Designing a minibinder against DAD2

The binder covers a largely hydrophobic helical surface, edged with charged residues, on DASH complex subunit DAD2 from Penicillium.

Target sequence: MDSSEYLRLLARLDSRAVRAERAQTKLEQELSASRAAENQATEELGHVSRLADIFFELSQILGGVVDHWLKERGTKEPGQEPESTKVMLDILLQQLEAQKLANSGENSGDNSESGTKAAL

Starting binder, 65 residues in three helices: LRERIIAGFKQFDNVASILLSLKPGLKPPFERLENRLISASPNGSREELLEIAREEMIEIIKELR

All structures and outcomes here are computed predictions, not measurements. Each step makes replacements in the binder and compares the result with the parent sequence, the best design so far.

1. Q: What does p.Phe12Thr do in helix 1? A: Predicted binding is greatly reduced. Phe12 lies against target Phe55, Leu58 and Ser59, whereas the variant has no reliable modelled pose. Threonine is probably too small and polar to cover this hydrophobic patch.

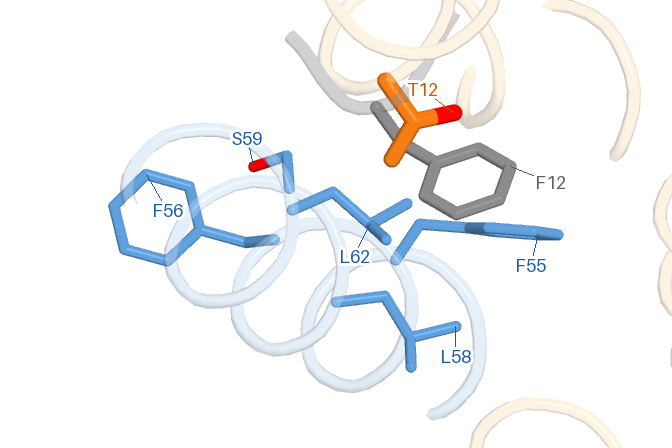
Close-up of p.Phe12Thr near target Phe55, Leu58 and Ser59, with the old side chain gray, the new one orange and target residues blue. Here and below, any dashes link polar atoms that lie close in one sampled model; the discussion ignores those that don't recur across predictions.

2. Q: How does p.Met57Glu fare in helix 3? A: It is predicted to impair binding. Methionine touches target Leu58 and Leu62; glutamate keeps Leu58, loses Leu62 and reaches target Ile61 and Leu96. Burying a charge among these hydrophobic residues likely costs more than the new contacts return.

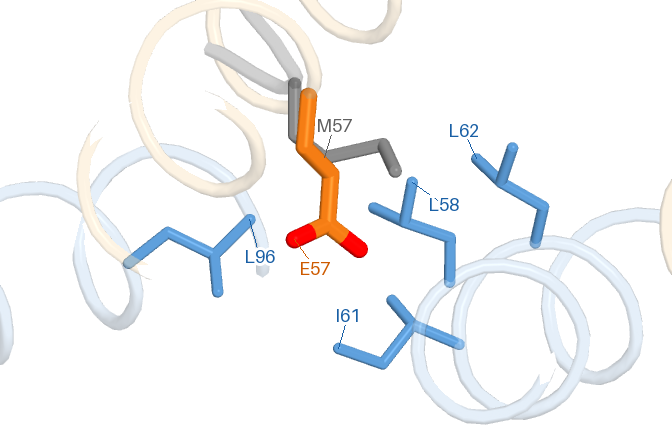
Close-up of p.Met57Glu with target Leu58, Ile61, Leu62 and Leu96.

3. Q: What follows from p.Gln11Asn + p.Met57Tyr? A: Predicted affinity decreases sharply. In the parent, Gln11 in helix 1 rests on target Phe56, and Met57 on target Leu58 and Leu62. The variant cannot be placed with confidence. A rigid ring may crowd the methionine's site, but either replacement could be responsible.

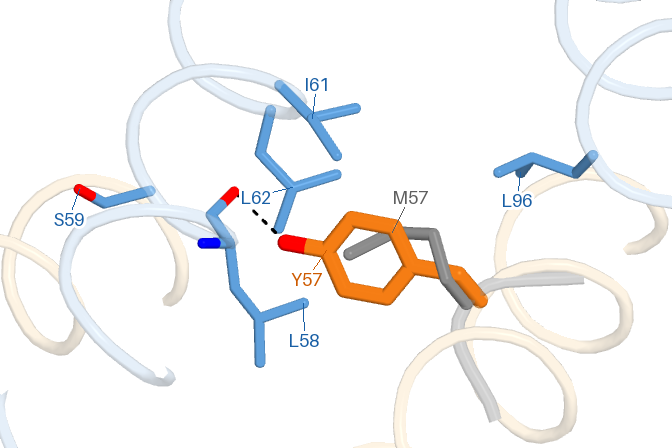
Close-up of p.Met57Tyr with target Leu58, Ile61, Leu62 and Leu96.

4. Q: What about p.Leu64Val, at the end of helix 3? A: The variant is predicted to bind worse. Both side chains touch target Trp69 and Leu89, so the contacts offer little explanation. Valine is shorter and less suited to a helix, and may fit more loosely.

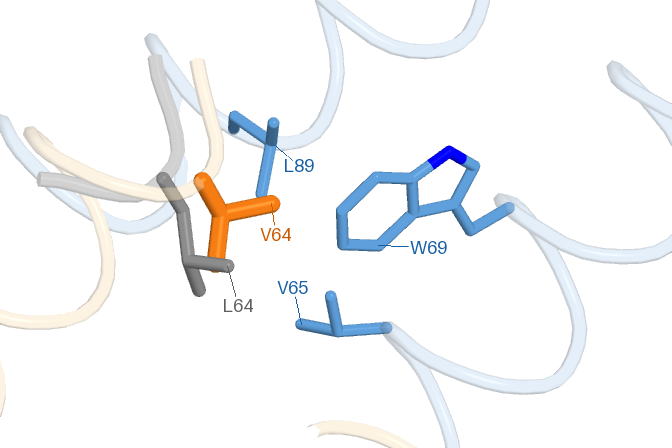
Close-up of p.Leu64Val with target Val65, Trp69 and Leu89.

5. Q: What is the effect of p.Gln11Ser + p.Leu50Lys? A: Predicted binding is improved. Ser11 keeps the contact with target Phe56 and adds a hydrogen bond to target Ser59. In helix 3, Lys50 lies against target Ile54, which leucine only grazed, and binder Arg46 gains a salt bridge to target Asp53. Either replacement may contribute, and both enter the parent sequence.

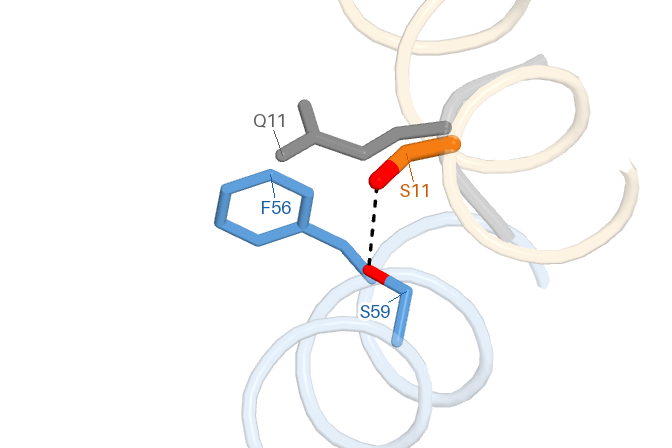
Close-up of p.Gln11Ser with target Phe56 and Ser59.

6. Q: Does p.Pro29Arg, in helix 2, matter? A: Predicted binding is essentially unchanged. Neither residue makes lasting contact with the target, which probably explains the tolerance. The parent keeps Pro29.

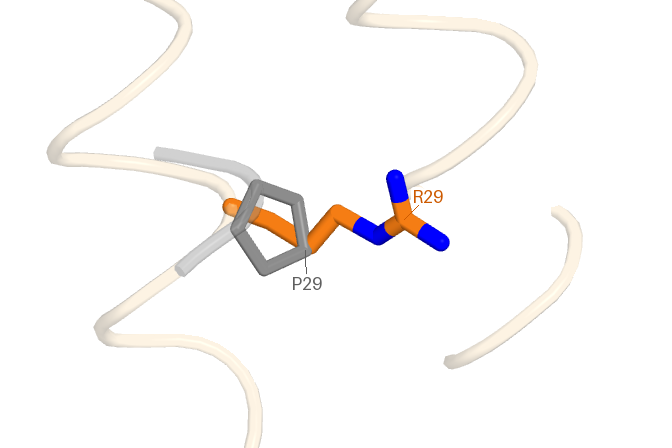
Close-up of p.Pro29Arg, with no target residue near enough to be drawn.

7. Q: What comes of p.Pro42Gln, in the loop after helix 2? A: It is predicted to be helpful. The parent's proline only brushes target His47 and Arg50. Gln42 and neighboring binder Ser41 both gain backbone hydrogen bonds to His47, although binder Leu19 loses target Trp69. Removing proline's ring may let the loop settle better. Gln42 is carried forward.

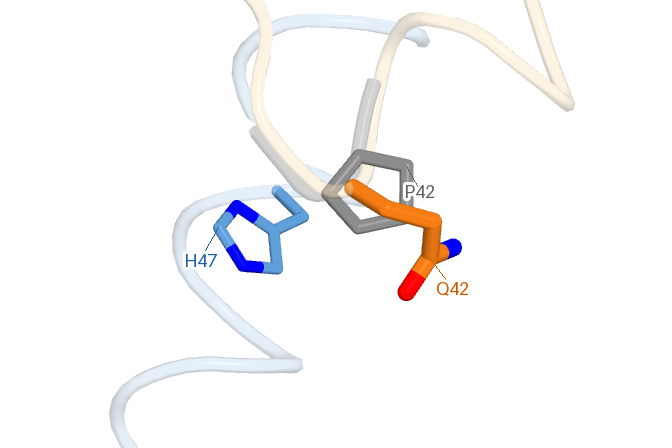
Close-up of p.Pro42Gln with target His47.

8. Q: How does p.Ile5Leu + p.Ala53Leu turn out? A: It is predicted to be very harmful, leaving no dependable pose. In the parent, Ile5 in helix 1 meets target Val48, Ser49 and Ala52, while Ala53 in helix 3 meets target Leu58. Leucine may have the wrong shape for the first site or too much bulk for the second; the effects cannot be separated.

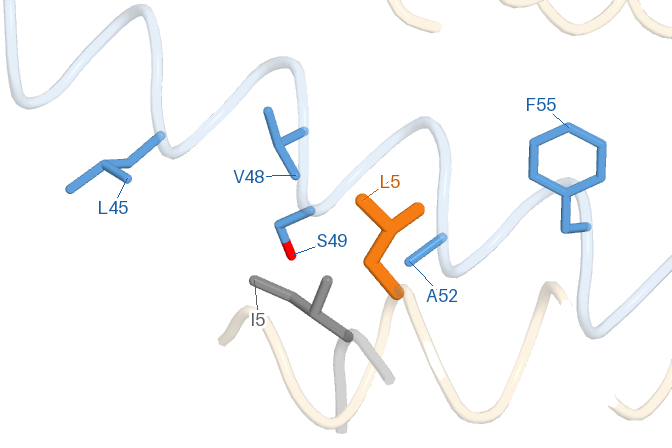
Close-up of p.Ile5Leu with target Val48, Ser49 and Ala52.

9. Q: What happens with p.Leu1Ser + p.Ile38Leu? A: Predicted affinity increases. At the binder's N-terminus, serine gives up the contact with target Leu45. In helix 2, Leu38 settles against target Leu51, which isoleucine hardly reached. This packing may outweigh that loss and two hydrogen bonds lost elsewhere, though neither replacement is tested alone. Both join the parent sequence.

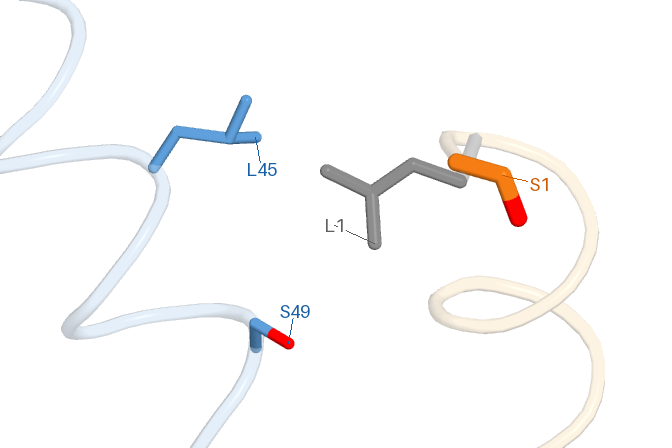
Close-up of p.Leu1Ser with target Leu45 and Ser49.

10. Q: What does p.Arg46Tyr do, early in helix 3? A: Predicted binding is reduced. Tyrosine keeps the contact with target Arg50, touches target Ile54 and hydrogen-bonds to target Glu57, but the salt bridge to target Asp53 disappears. This acidic edge seems to prefer a positive charge.

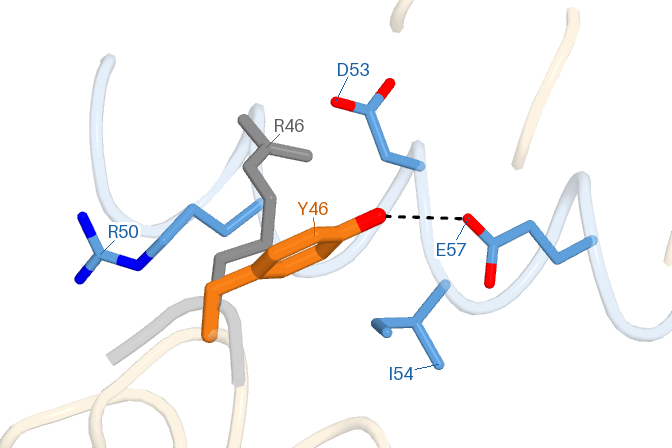
Close-up of p.Arg46Tyr with target Arg50, Asp53, Ile54 and Glu57.

11. Q: How does p.Ile18Ala + p.Ile58Tyr compare? A: The pair is predicted to impair binding. Ala18 in helix 1 still touches target Val66, with a smaller side chain. Tyr58 in helix 3 keeps target Leu93 and Leu96 but loses Glu97. Binder Arg54 also loses its packing against target Leu96, Gln99 and Lys100, despite gaining a hydrogen bond to Gln99. The ring may displace it, but Ala18 could contribute too.

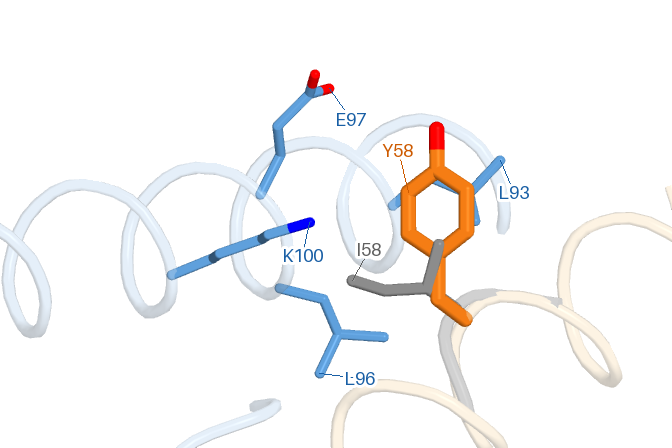
Close-up of p.Ile58Tyr with target Leu93, Leu96, Glu97 and Lys100.

12. Q: What results from p.Arg4Tyr + p.Leu49Ile? A: The variant is predicted to bind far worse. Arg4 in helix 1 forms a hydrogen bond with target Ser49 and a salt bridge with target Asp53; tyrosine keeps neither. In helix 3, Ile49 only skims target Ile54, where leucine sat firmly. Either loss could account for the drop.

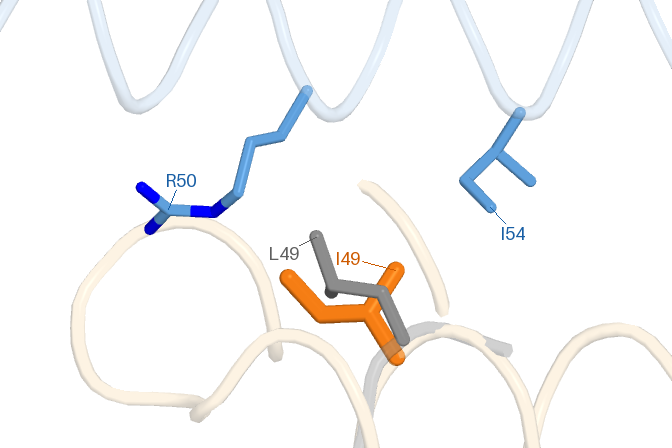
Close-up of p.Leu49Ile with target Arg50 and Ile54.

13. Q: What about p.Ile5Leu + p.Leu37Glu? A: Predicted affinity decreases steeply, and no trustworthy pose emerges. The parent's Leu37 in helix 2 covers target Ile54 and Phe55, an unpromising place for a charge. However, p.Ile5Leu, beside target Val48 and Ala52, also appears in step 8 with a similar result, so it remains a suspect.

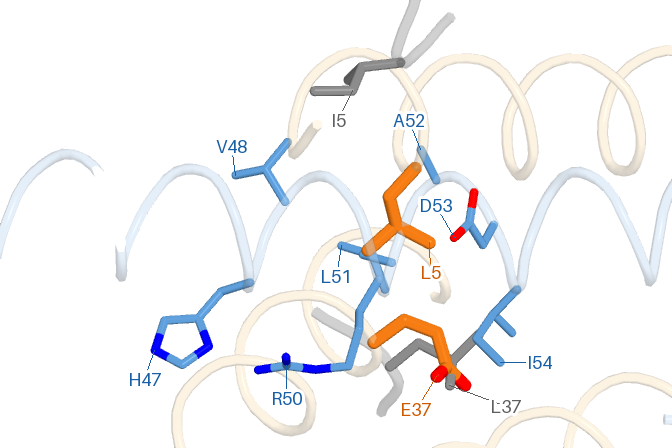
Close-up of p.Ile5Leu + p.Leu37Glu, laid onto the parent's pose, with target Val48, Leu51, Ala52 and Ile54.

14. Q: What is the outcome of p.Gly44Gln + p.Arg54Asn? A: Predicted binding is strongly reduced. Binder loop position 44 scarcely touches target Arg50 with either residue. In helix 3, Arg54 stretches across target Leu96, Gln99, Lys100 and Leu120, whereas asparagine makes only glancing contacts. Lost reach is a plausible cause, though removing glycine could also strain the loop.

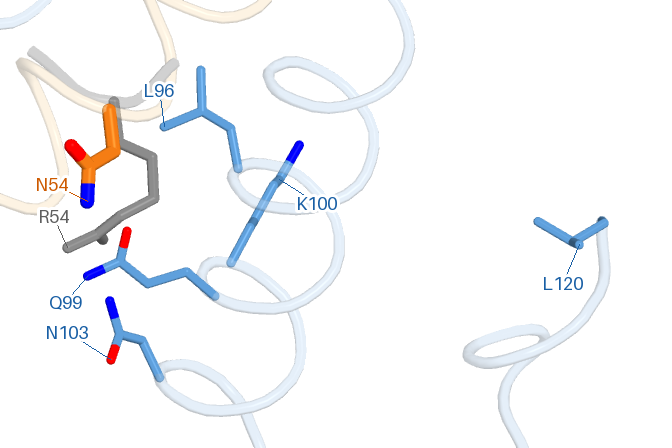
Close-up of p.Arg54Asn with target Leu96, Gln99, Lys100 and Leu120.

15. Q: How does p.Leu19Val fare in helix 1? A: It is predicted to be harmful. Leucine reaches target Leu62 and Val66, while valine just brushes Val66. Binder Ser11 also loses its hydrogen bond to target Ser59, and binder Leu22 its contact with target Leu70. The shorter side chain probably loosens this helix's fit.

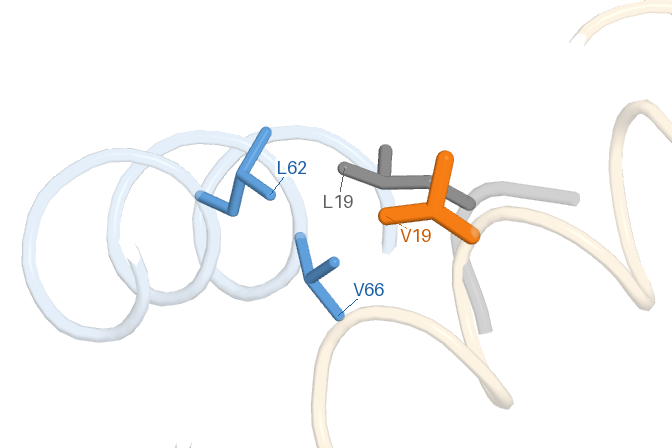
Close-up of p.Leu19Val with target Leu62 and Val66.

16. Q: What does p.Phe12Glu + p.Ile61Leu do? A: The variant is predicted to bind much worse. Glu12 abandons target Phe55 and Leu58, and other helix 1 contacts fall away. Leu61 in helix 3 keeps target Leu92 and Leu93 but loses Leu89. Step 1 suggests that losing Phe12 could suffice, leaving the effect of Leu61 uncertain.

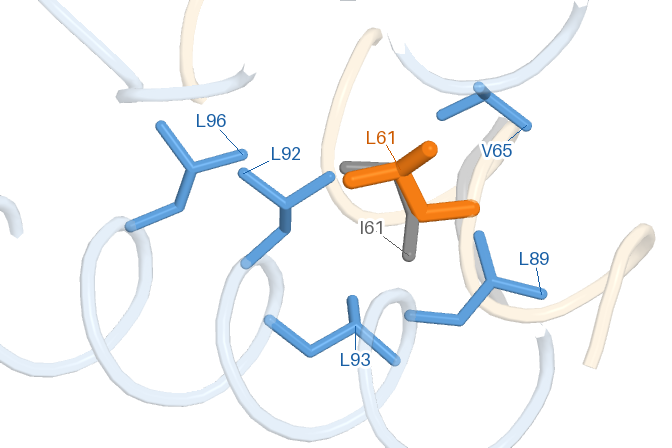
Close-up of p.Ile61Leu with target Leu89, Leu92 and Leu93.

The best design comes from step 9 and carries p.Leu1Ser + p.Gln11Ser + p.Ile38Leu + p.Pro42Gln + p.Leu50Lys. It has a confidently modelled interface and is predicted to bind far better than the starting binder.

Final sequence: SRERIIAGFKSFDNVASILLSLKPGLKPPFERLENRLLSASQNGSREELKEIAREEMIEIIKELR

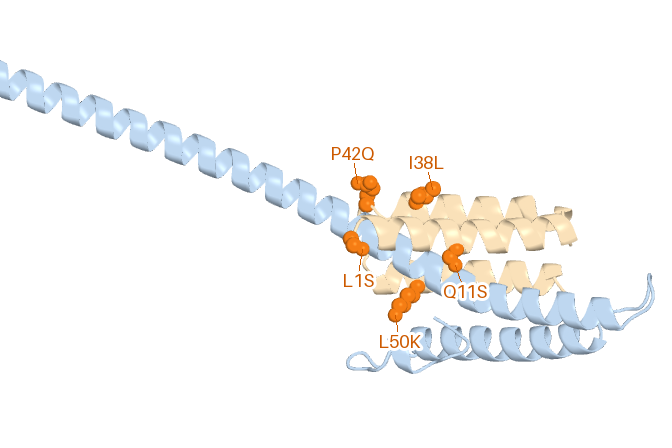
The whole final complex, with the target pale blue, the binder pale orange and side chains that differ from the start as orange spheres.

For this target, the predictions favor a well-filled hydrophobic center. Single replacements support binder Phe12 against target Phe55 and Leu58, Leu19 against target Leu62 and Val66, uncharged Met57 against target Leu58 and Leu62, and Leu64 against target Trp69 and Leu89. Paired replacements suggest, less firmly, keeping binder Ile5, Leu37, Leu49, Ile58 and a small residue at 53.

At the edges, the predictions favor binder Arg46 facing target Asp53, and glutamine over proline at binder position 42, beside target His47. Binder Arg4 near target Asp53, the long Arg54 across target Leu96 to Lys100, and binder Ser11, Leu38 and Lys50 also look favorable, though each is tested only in a pair. The models argue against shortening central hydrophobic side chains, placing acids on the hydrophobic surface, or trading the rim arginines for neutral residues.